# Reshaping a nanobody against a response regulator receiver domain

The target is a bacterial protein containing a response regulator receiver domain. The binding site combines a helical stretch, where acidic and hydrophobic side chains mingle, with a neighbouring, largely hydrophobic loop.

Target sequence: MTQLKRILHIDDDDDIREIVGIALRDVGGFELAQGSAGKDAAGIARDFRPDLVILDMMMPHMDGRATLEALRAEPGLEDVPAIFMTAKTGGEIDGVAADSGAIAVITKPFDVMTLCDEVQDAWSRCGEARRAG

Starting nanobody: QVQLQESGGGLVQPGGSLRLSCAASGDISRFLLSGWYRQSPGKQRELVATILRSGVENHVYSVKGRFTISRENAKNAWYLQMNSLKPEDTGVYYCHALRKRREQSWGQGTQVTVSS

A model of the two together, with the target as the first chain:
Amino acid sequence: MTQLKRILHIDDDDDIREIVGIALRDVGGFELAQGSAGKDAAGIARDFRPDLVILDMMMPHMDGRATLEALRAEPGLEDVPAIFMTAKTGGEIDGVAADSGAIAVITKPFDVMTLCDEVQDAWSRCGEARRAG
Amino acid sequence: QVQLQESGGGLVQPGGSLRLSCAASGDISRFLLSGWYRQSPGKQRELVATILRSGVENHVYSVKGRFTISRENAKNAWYLQMNSLKPEDTGVYYCHALRKRREQSWGQGTQVTVSS
Repeated sequence: MTQLKRILHIDDDDDIREIVGIALRDVGGFELAQGSAGKDAAGIARDFRPDLVILDMMMPHMDGRATLEALRAEPGLEDVPAIFMTAKTGGEIDGVAADSGAIAVITKPFDVMTLCDEVQDAWSRCGEARRAG
Repeated sequence: QVQLQESGGGLVQPGGSLRLSCAASGDISRFLLSGWYRQSPGKQRELVATILRSGVENHVYSVKGRFTISRENAKNAWYLQMNSLKPEDTGVYYCHALRKRREQSWGQGTQVTVSS
């Protein structure tokens, strides 16, 4: 894995996209592209070429799992790391990350000032796991 | 550069209310966000609530419906109205601001104690 630079975020909630924008772009210093629907993700990713995708779990018409599948069908993104975001807690999220191949699940609400650290930690764990293999 | 000072903390019985105020030494109208954190005994500092320049709010679940954040740009201040206080709300409350990318400010903290 290379250095984390470009993050794609998909969430249908305008408020969440604004909060994540501050958390990742302004606090974390990442390059961030955002979309409001799962159907738009692949097109954005084709041009943006993200290192990591962050997907809302529950979106109308095309949820986070389906969005990740569509993203990983794009040439060059077959193994793109993903983080899911959810309002669910505890056992309601059991198995979702493991079944979909996401590297982490982040619950909403999250701390705007530390989200970037959570994302960076998940990225670093993913890189270490691949090396240890 | 911008200095933040909390006020309004104190001792209150369970079920009571307090209103915290954060006074800033300068213009807050362009702050990206303004907020409140707390640190309970033996725990790490945690987010309580934030309000963005746009007015979008973010609260942790444990205070949702009981606490309200508000911001008064004209007075260079923001507030935390705390209702239905519980013993687990006890802690030091810090106001916090992000002026622009990576320029954050913290207050010194005010003690809130909820005890019978």

Numbering runs sequentially along each chain, without an antibody scheme. The target's helical stretch presents Asp15, Glu18, Ile19, Ile22, Asp26 and Val27, and its loop contributes Pro109, Phe110, Asp111, Val112 and Met113. All structures and binding outcomes here are computational estimates, and none has been measured.

Each trial makes one or two swaps in the reference, the best design so far, which is initially the starting nanobody.

## Trial 1: Leu33 to Phe and Val56 to Trp

The binder's Leu33, in CDR1, rests on target Val112, while its Val56, in CDR2, lies against target Asp15 and Ile19. With both made aromatic, predicted affinity falls sharply, and the nanobody cannot be placed reliably. Excess bulk is a plausible cause, but neither swap can be blamed individually.

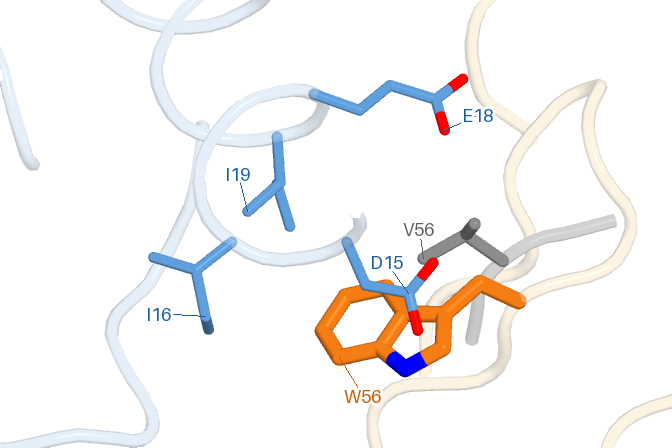
Val56 to Trp, with the old side chain gray, the new one orange, and target Asp15, Ile16, Glu18 and Ile19 blue. Here and below, any dashes link polar atoms that lie close in one sampled model; a bond that most other predictions lack is treated as absent in the text.

## Trial 2: Asn58 to Asp

Asn58 in CDR2 touches target Ile19 and hydrogen-bonds to the backbone of target Phe110. Aspartate leaves predicted affinity about level, so the reference stands. The Ile19 contact survives, the hydrogen bond goes, and binder Leu98 settles against target Met113. That bond apparently contributes little, or its loss is offset.

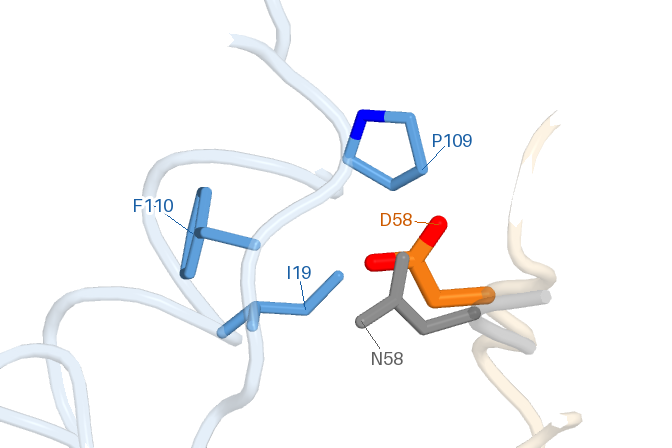
Asn58 to Asp, beside target Ile19, Pro109 and Phe110.

## Trial 3: Arg101 to Ile

Arg101 in CDR3 lies against target Asp26. Predicted affinity falls with isoleucine, and the swap is dropped. Ile101 still reaches Asp26, so the contacts alone do not explain the loss; a branched hydrocarbon may simply be a poorer neighbour for the carboxylate.

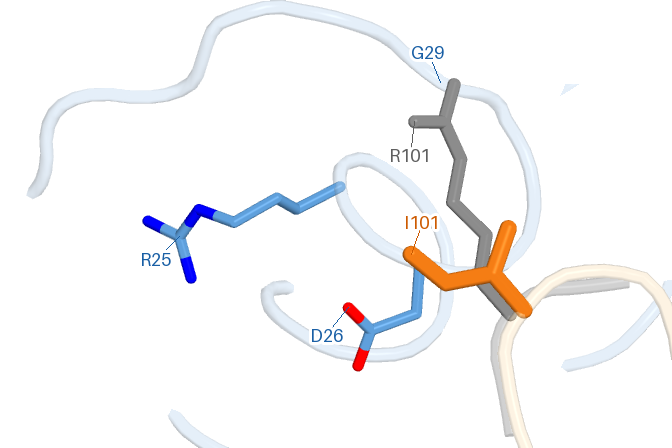
Arg101 to Ile, near target Arg25, Asp26 and Gly29.

## Trial 4: His96 to Val and Leu98 to Phe

Both swaps are in CDR3, where His96 leans on target Met113 and Leu98 only grazes target Ile22, Val27 and Met113. The result is a steep fall in predicted affinity, with no dependable model of the complex. Shrinking one side chain while enlarging the other may spoil the fit around Met113, though their effects cannot be separated.

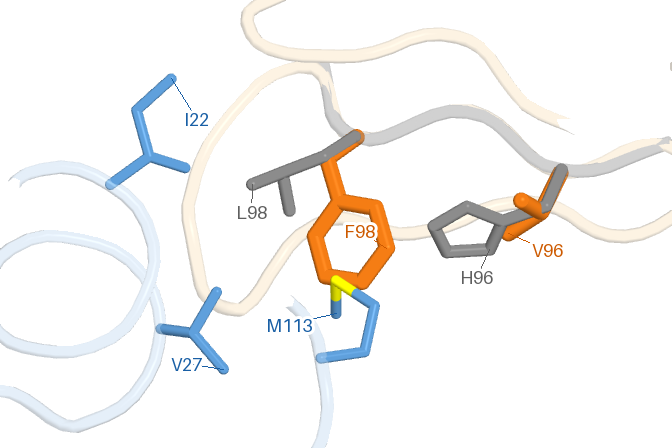
His96 to Val and Leu98 to Phe, overlaid on the reference pose with target Ile22, Val27 and Met113.

## Trial 5: Leu32 to Ile

Leu32 in CDR1 contacts target Asp26. Its isomer makes no appreciable difference to predicted affinity and is not kept. Ile32 meets target Ile22 instead, and binder Leu33 picks up target Met113, in what looks like an even exchange.

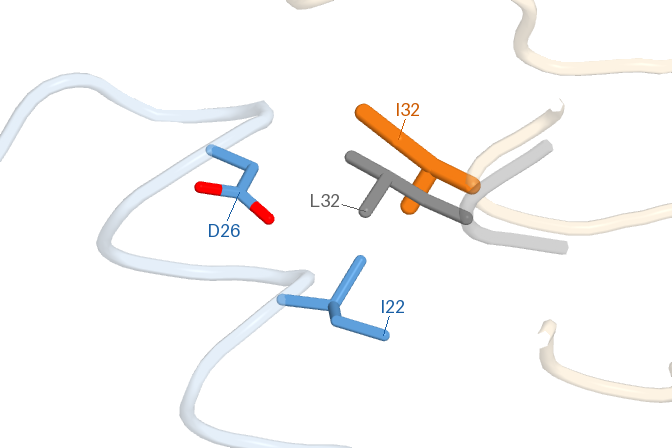
Leu32 to Ile, with target Ile22 and Asp26.

## Trial 6: Leu33 to Val

The binder's Leu33, which sits on target Val112, is shortened to valine. Predicted affinity holds steady, and leucine stays. Val33 touches both Ile22 and Val112, suggesting that a smaller hydrophobe serves about equally well between the target's helix and loop.

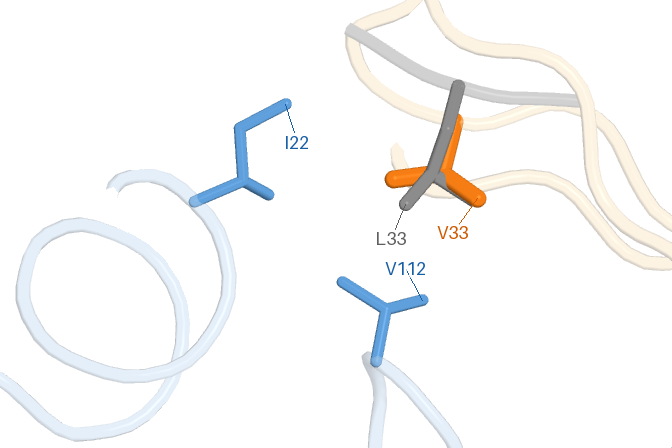
Leu33 to Val, with target Ile22 and Val112.

## Trial 7: Arg101 to Leu

Leucine now replaces the CDR3 arginine beside target Asp26. Predicted affinity falls, so arginine remains. As with isoleucine, the Asp26 contact persists, which hints that these branched side chains give up a favourable electrostatic pairing and offer nothing in return.

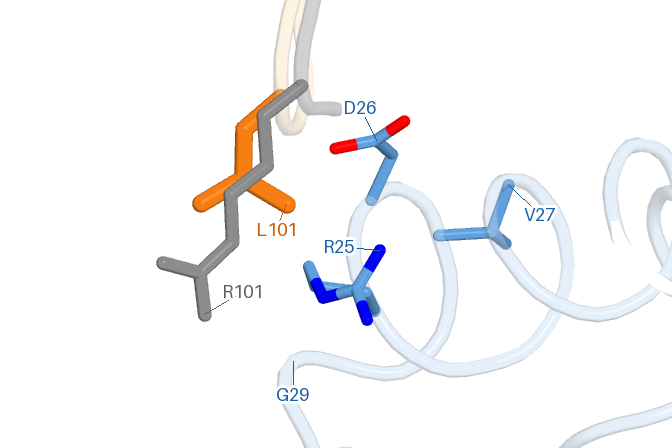
Arg101 to Leu, near target Arg25, Asp26, Val27 and Gly29.

## Trial 8: Leu33 to Arg

This swap puts a long, charged side chain where binder Leu33 meets target Val112. Predicted affinity falls a long way, and no convincing binding arrangement emerges. The likely trouble is burying a charge among hydrophobic side chains, which cannot make up for the water it must shed.

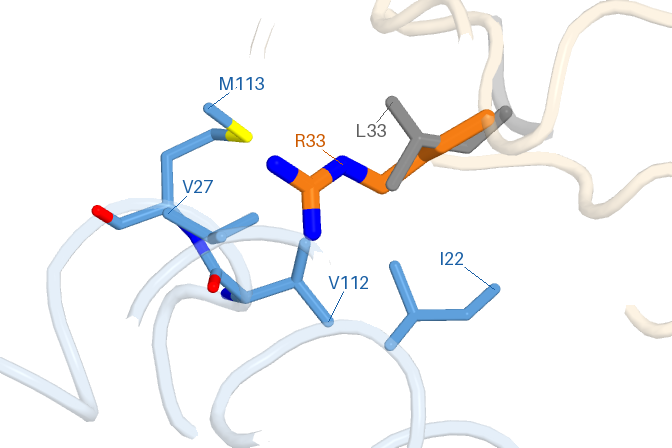
Leu33 to Arg, overlaid on the reference pose with target Ile22, Val27, Val112 and Met113.

## Trial 9: His96 to Tyr

The binder's His96, resting on target Met113, is exchanged for a larger aromatic. A fall in predicted affinity follows, and histidine is retained. Tyr96 still contacts Met113, leaving the cause unclear, although the space may suit the smaller ring better.

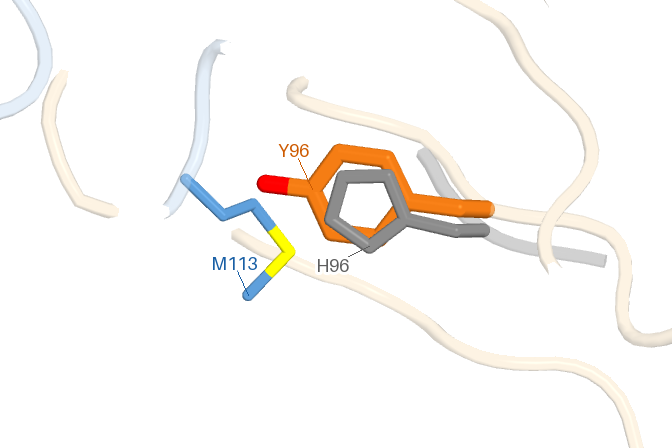
His96 to Tyr, beside target Met113.

## Trial 10: Leu32 to Asp

Here an acid replaces the CDR1 leucine that lies against target Asp26. Predicted affinity falls heavily, and the nanobody's placement becomes uncertain. Repulsion from Asp26 and lost hydrophobic surface near Ile22 are reasonable explanations, both consistent with isoleucine being tolerated.

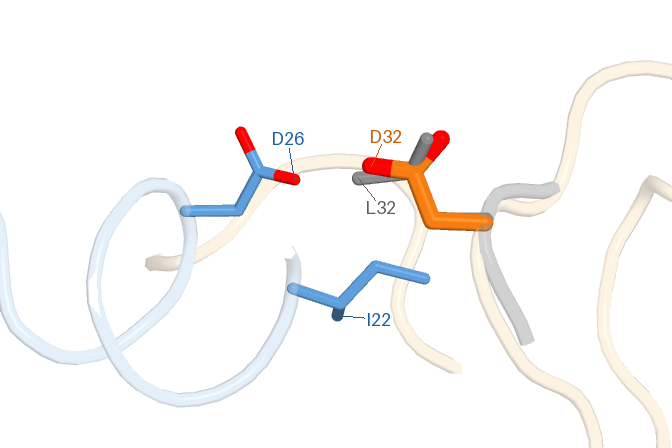
Leu32 to Asp, overlaid on the reference pose with target Ile22 and Asp26.

## Trial 11: Asn58 to Met

The reference is still the starting nanobody, whose Asn58 touches target Ile19 and bonds to the Phe110 backbone. With methionine, predicted affinity rises, and this variant becomes the reference.

Met58 gives up the hydrogen bond but lies across target Ile19, Pro109 and Phe110, a nonpolar patch that probably suits its flexible hydrophobic chain. Binder Leu98 also gains target Met113, but it does so with Asp58 too, without a net benefit, so methionine's own packing is the likelier cause.

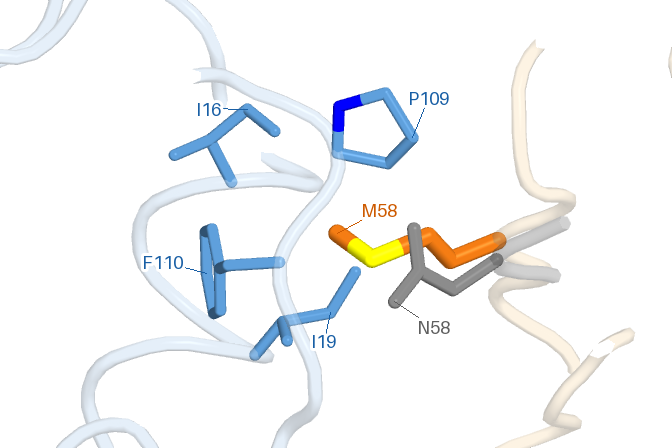
Asn58 to Met, with target Ile16, Ile19, Pro109 and Phe110.

## Trial 12: Arg101 to Pro

On the Met58 background, proline replaces the arginine next to target Asp26. Predicted affinity is essentially unchanged, and the swap is not adopted. Pro101 keeps the Asp26 contact, so a positive charge seems dispensable here. Proline might compensate by stiffening CDR3 in a way isoleucine and leucine cannot.

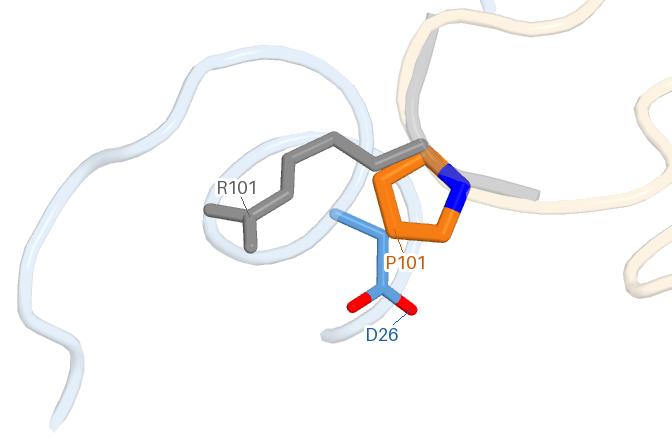
Arg101 to Pro, beside target Asp26.

## Trial 13: Ser54 to Lys

Ser54 in CDR2 hydrogen-bonds to target Glu18. When it becomes lysine, predicted affinity falls, so serine stays. Despite their opposite charges, Lys54 only brushes Glu18, and the bond is gone. A short, well-placed hydroxyl seems worth more here than a charge on a long, mobile chain.

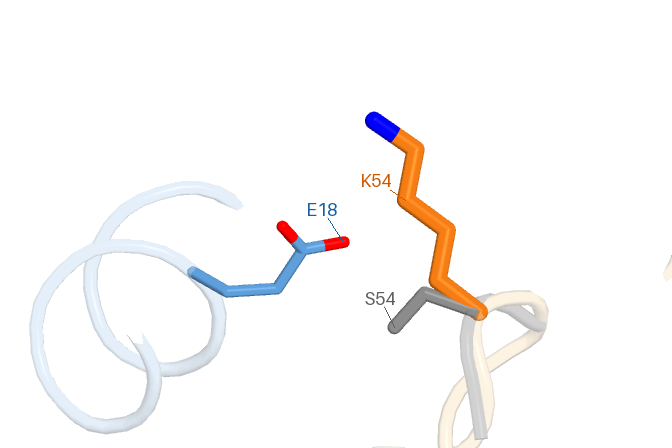
Ser54 to Lys, beside target Glu18.

## Trial 14: Leu52 to Ile

Leu52 in CDR2 covers target Glu18, Ile19 and Ile22. Predicted affinity hardly moves with isoleucine, and the reference is unchanged. Ile52 keeps Glu18 and Ile22 but loses Ile19, while binder Arg101 comes away from target Asp26. Neither lost contact appears critical.

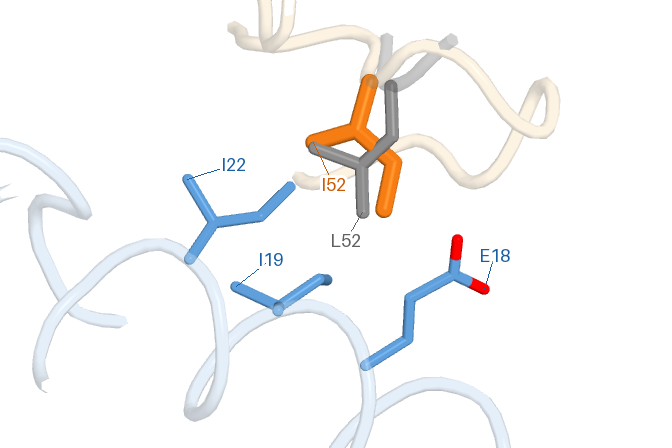
Leu52 to Ile, with target Glu18, Ile19 and Ile22.

## Trial 15: Val56 to His

The binder's Val56, against target Asp15 and Ile19, gives way to a polar ring. Predicted affinity falls, and the swap is set aside. His56 still touches Asp15 and hydrogen-bonds to both Asp15 and Glu18, but it leaves Ile19, and binder Met58 loses target Phe110. The new bonds presumably fail to repay the lost hydrophobic packing.

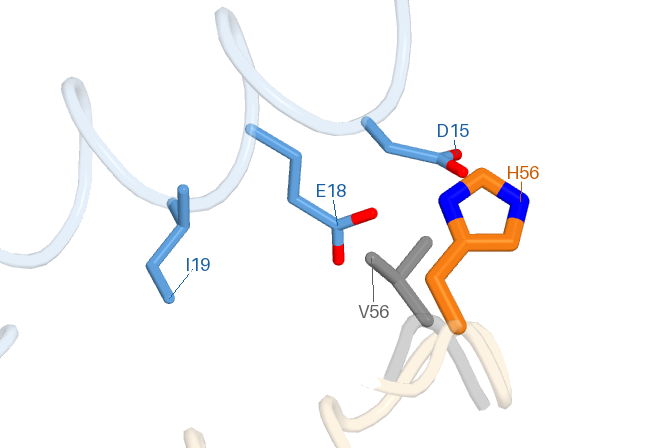
Val56 to His, with target Asp15, Glu18 and Ile19.

## Trial 16: Leu32 to Val and Leu33 to Arg

These adjacent CDR1 leucines contact target Asp26 and Val112, respectively. Changing both brings a large fall in predicted affinity, and the complex cannot be modelled with confidence. Arg33 is the likely culprit, since it has the same effect alone in trial 8; the role of Val32 remains unknown.

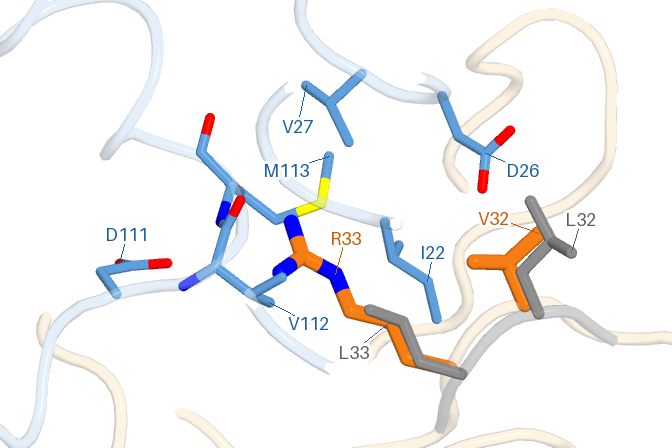
Leu32 to Val and Leu33 to Arg, overlaid on the reference pose with target Ile22, Asp26, Val27, Asp111, Val112 and Met113.

## Trial 17: Leu52 to Thr

A smaller, hydroxyl-bearing residue replaces binder Leu52 over target Glu18, Ile19 and Ile22. Predicted affinity rises, and Thr52 joins Met58 in the reference.

Threonine hydrogen-bonds to Glu18 while staying in contact with Glu18 and Ile22. Elsewhere, binder Leu33 gains target Ile22, and binder Tyr61 loses both its packing against target Lys108 and its bond to that residue's backbone. Isoleucine at position 52 touches the same residues without a gain, which points to the hydroxyl as the useful feature.

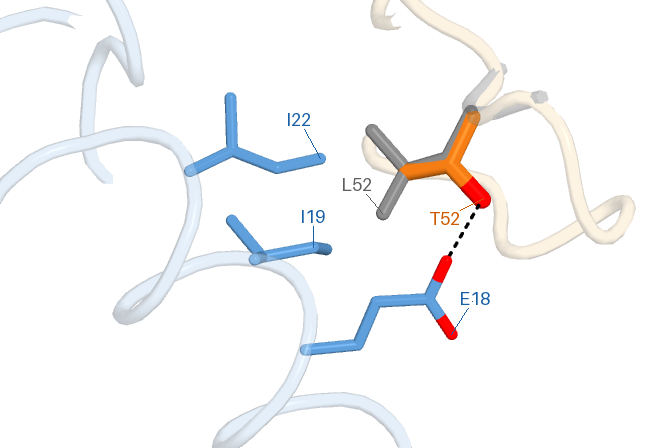
Leu52 to Thr, with target Glu18, Ile19 and Ile22.

## Trial 18: Leu33 to Phe and Arg101 to Phe

Binder Leu33 now touches target Ile22 and Val112, and binder Arg101 lies against target Asp26. With phenylalanine at both positions, predicted affinity rises, and the pair is carried forward.

Phe33 spans target Ile19, Ile22, Val112 and Met113, while Phe101 rests on Asp26 and Gly29. Binder Leu32, Thr50 and Leu98 gain target Ile22, Val112 and Val27, respectively; Thr52 packs less closely with Glu18 but keeps its hydrogen bond. Filling the hydrophobic space between helix and loop may explain the gain, though neither swap is tested alone. The fit of Phe33 casts suspicion on Trp56 in trial 1, with the caveat that the backgrounds differ.

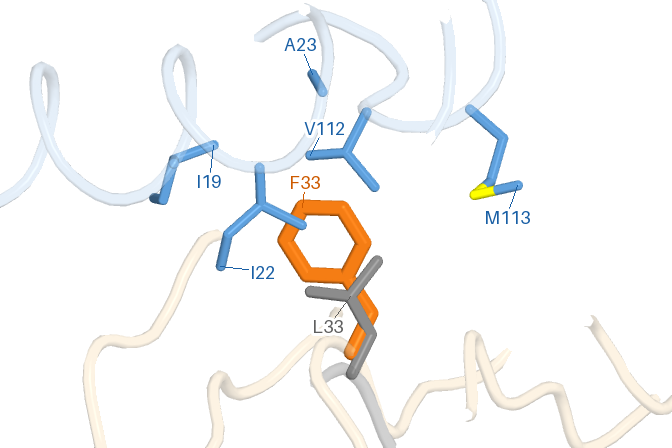
Leu33 to Phe, with target Ile19, Ile22, Ala23, Val112 and Met113.

## The resulting design

The best design carries Leu33 to Phe, Leu52 to Thr, Asn58 to Met and Arg101 to Phe. Its predicted affinity is far above that of the starting nanobody, and its interface is modelled with confidence.

Final sequence: QVQLQESGGGLVQPGGSLRLSCAASGDISRFLFSGWYRQSPGKQRELVATITRSGVEMHVYSVKGRFTISRENAKNAWYLQMNSLKPEDTGVYYCHALRKFREQSWGQGTQVTVSS

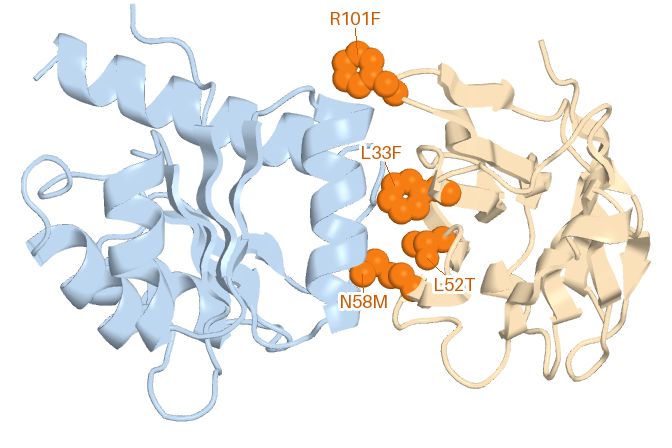
The whole final complex, with the target pale blue, the binder pale orange and the side chains that differ from the start as orange spheres.

## What this target wants from a binder

The predictions favor hydrophobic coverage of the surface where the target's helix meets its loop. Binder position 33 lies at the centre, accepting leucine or valine and carrying phenylalanine in the best design. Methionine at 58 extends the coverage over target Ile19, Pro109 and Phe110. Around them, the models support leucine or isoleucine at 32, valine at 56, and keeping His96 and Leu98 against target Met113.

At target Glu18, the favored partners are short hydroxyl side chains, the binder's Thr52 and Ser54. Framework Tyr37 and Leu47 meet target Asp111, and binder Arg102 bonds to the target backbone from Asp26 to Gly28, but no swap tests their importance. Position 101 follows no simple rule: proline matches arginine, isoleucine and leucine fall short, and phenylalanine is supported only alongside Phe33.

The predictions argue against aspartate at 32, arginine at 33, lysine at 54 and tyrosine at 96, and suggest caution with rings at 56. They favor a new hydrogen bond where the surrounding hydrophobic packing largely survives, and they can favor giving one up for a side chain that covers more nonpolar surface.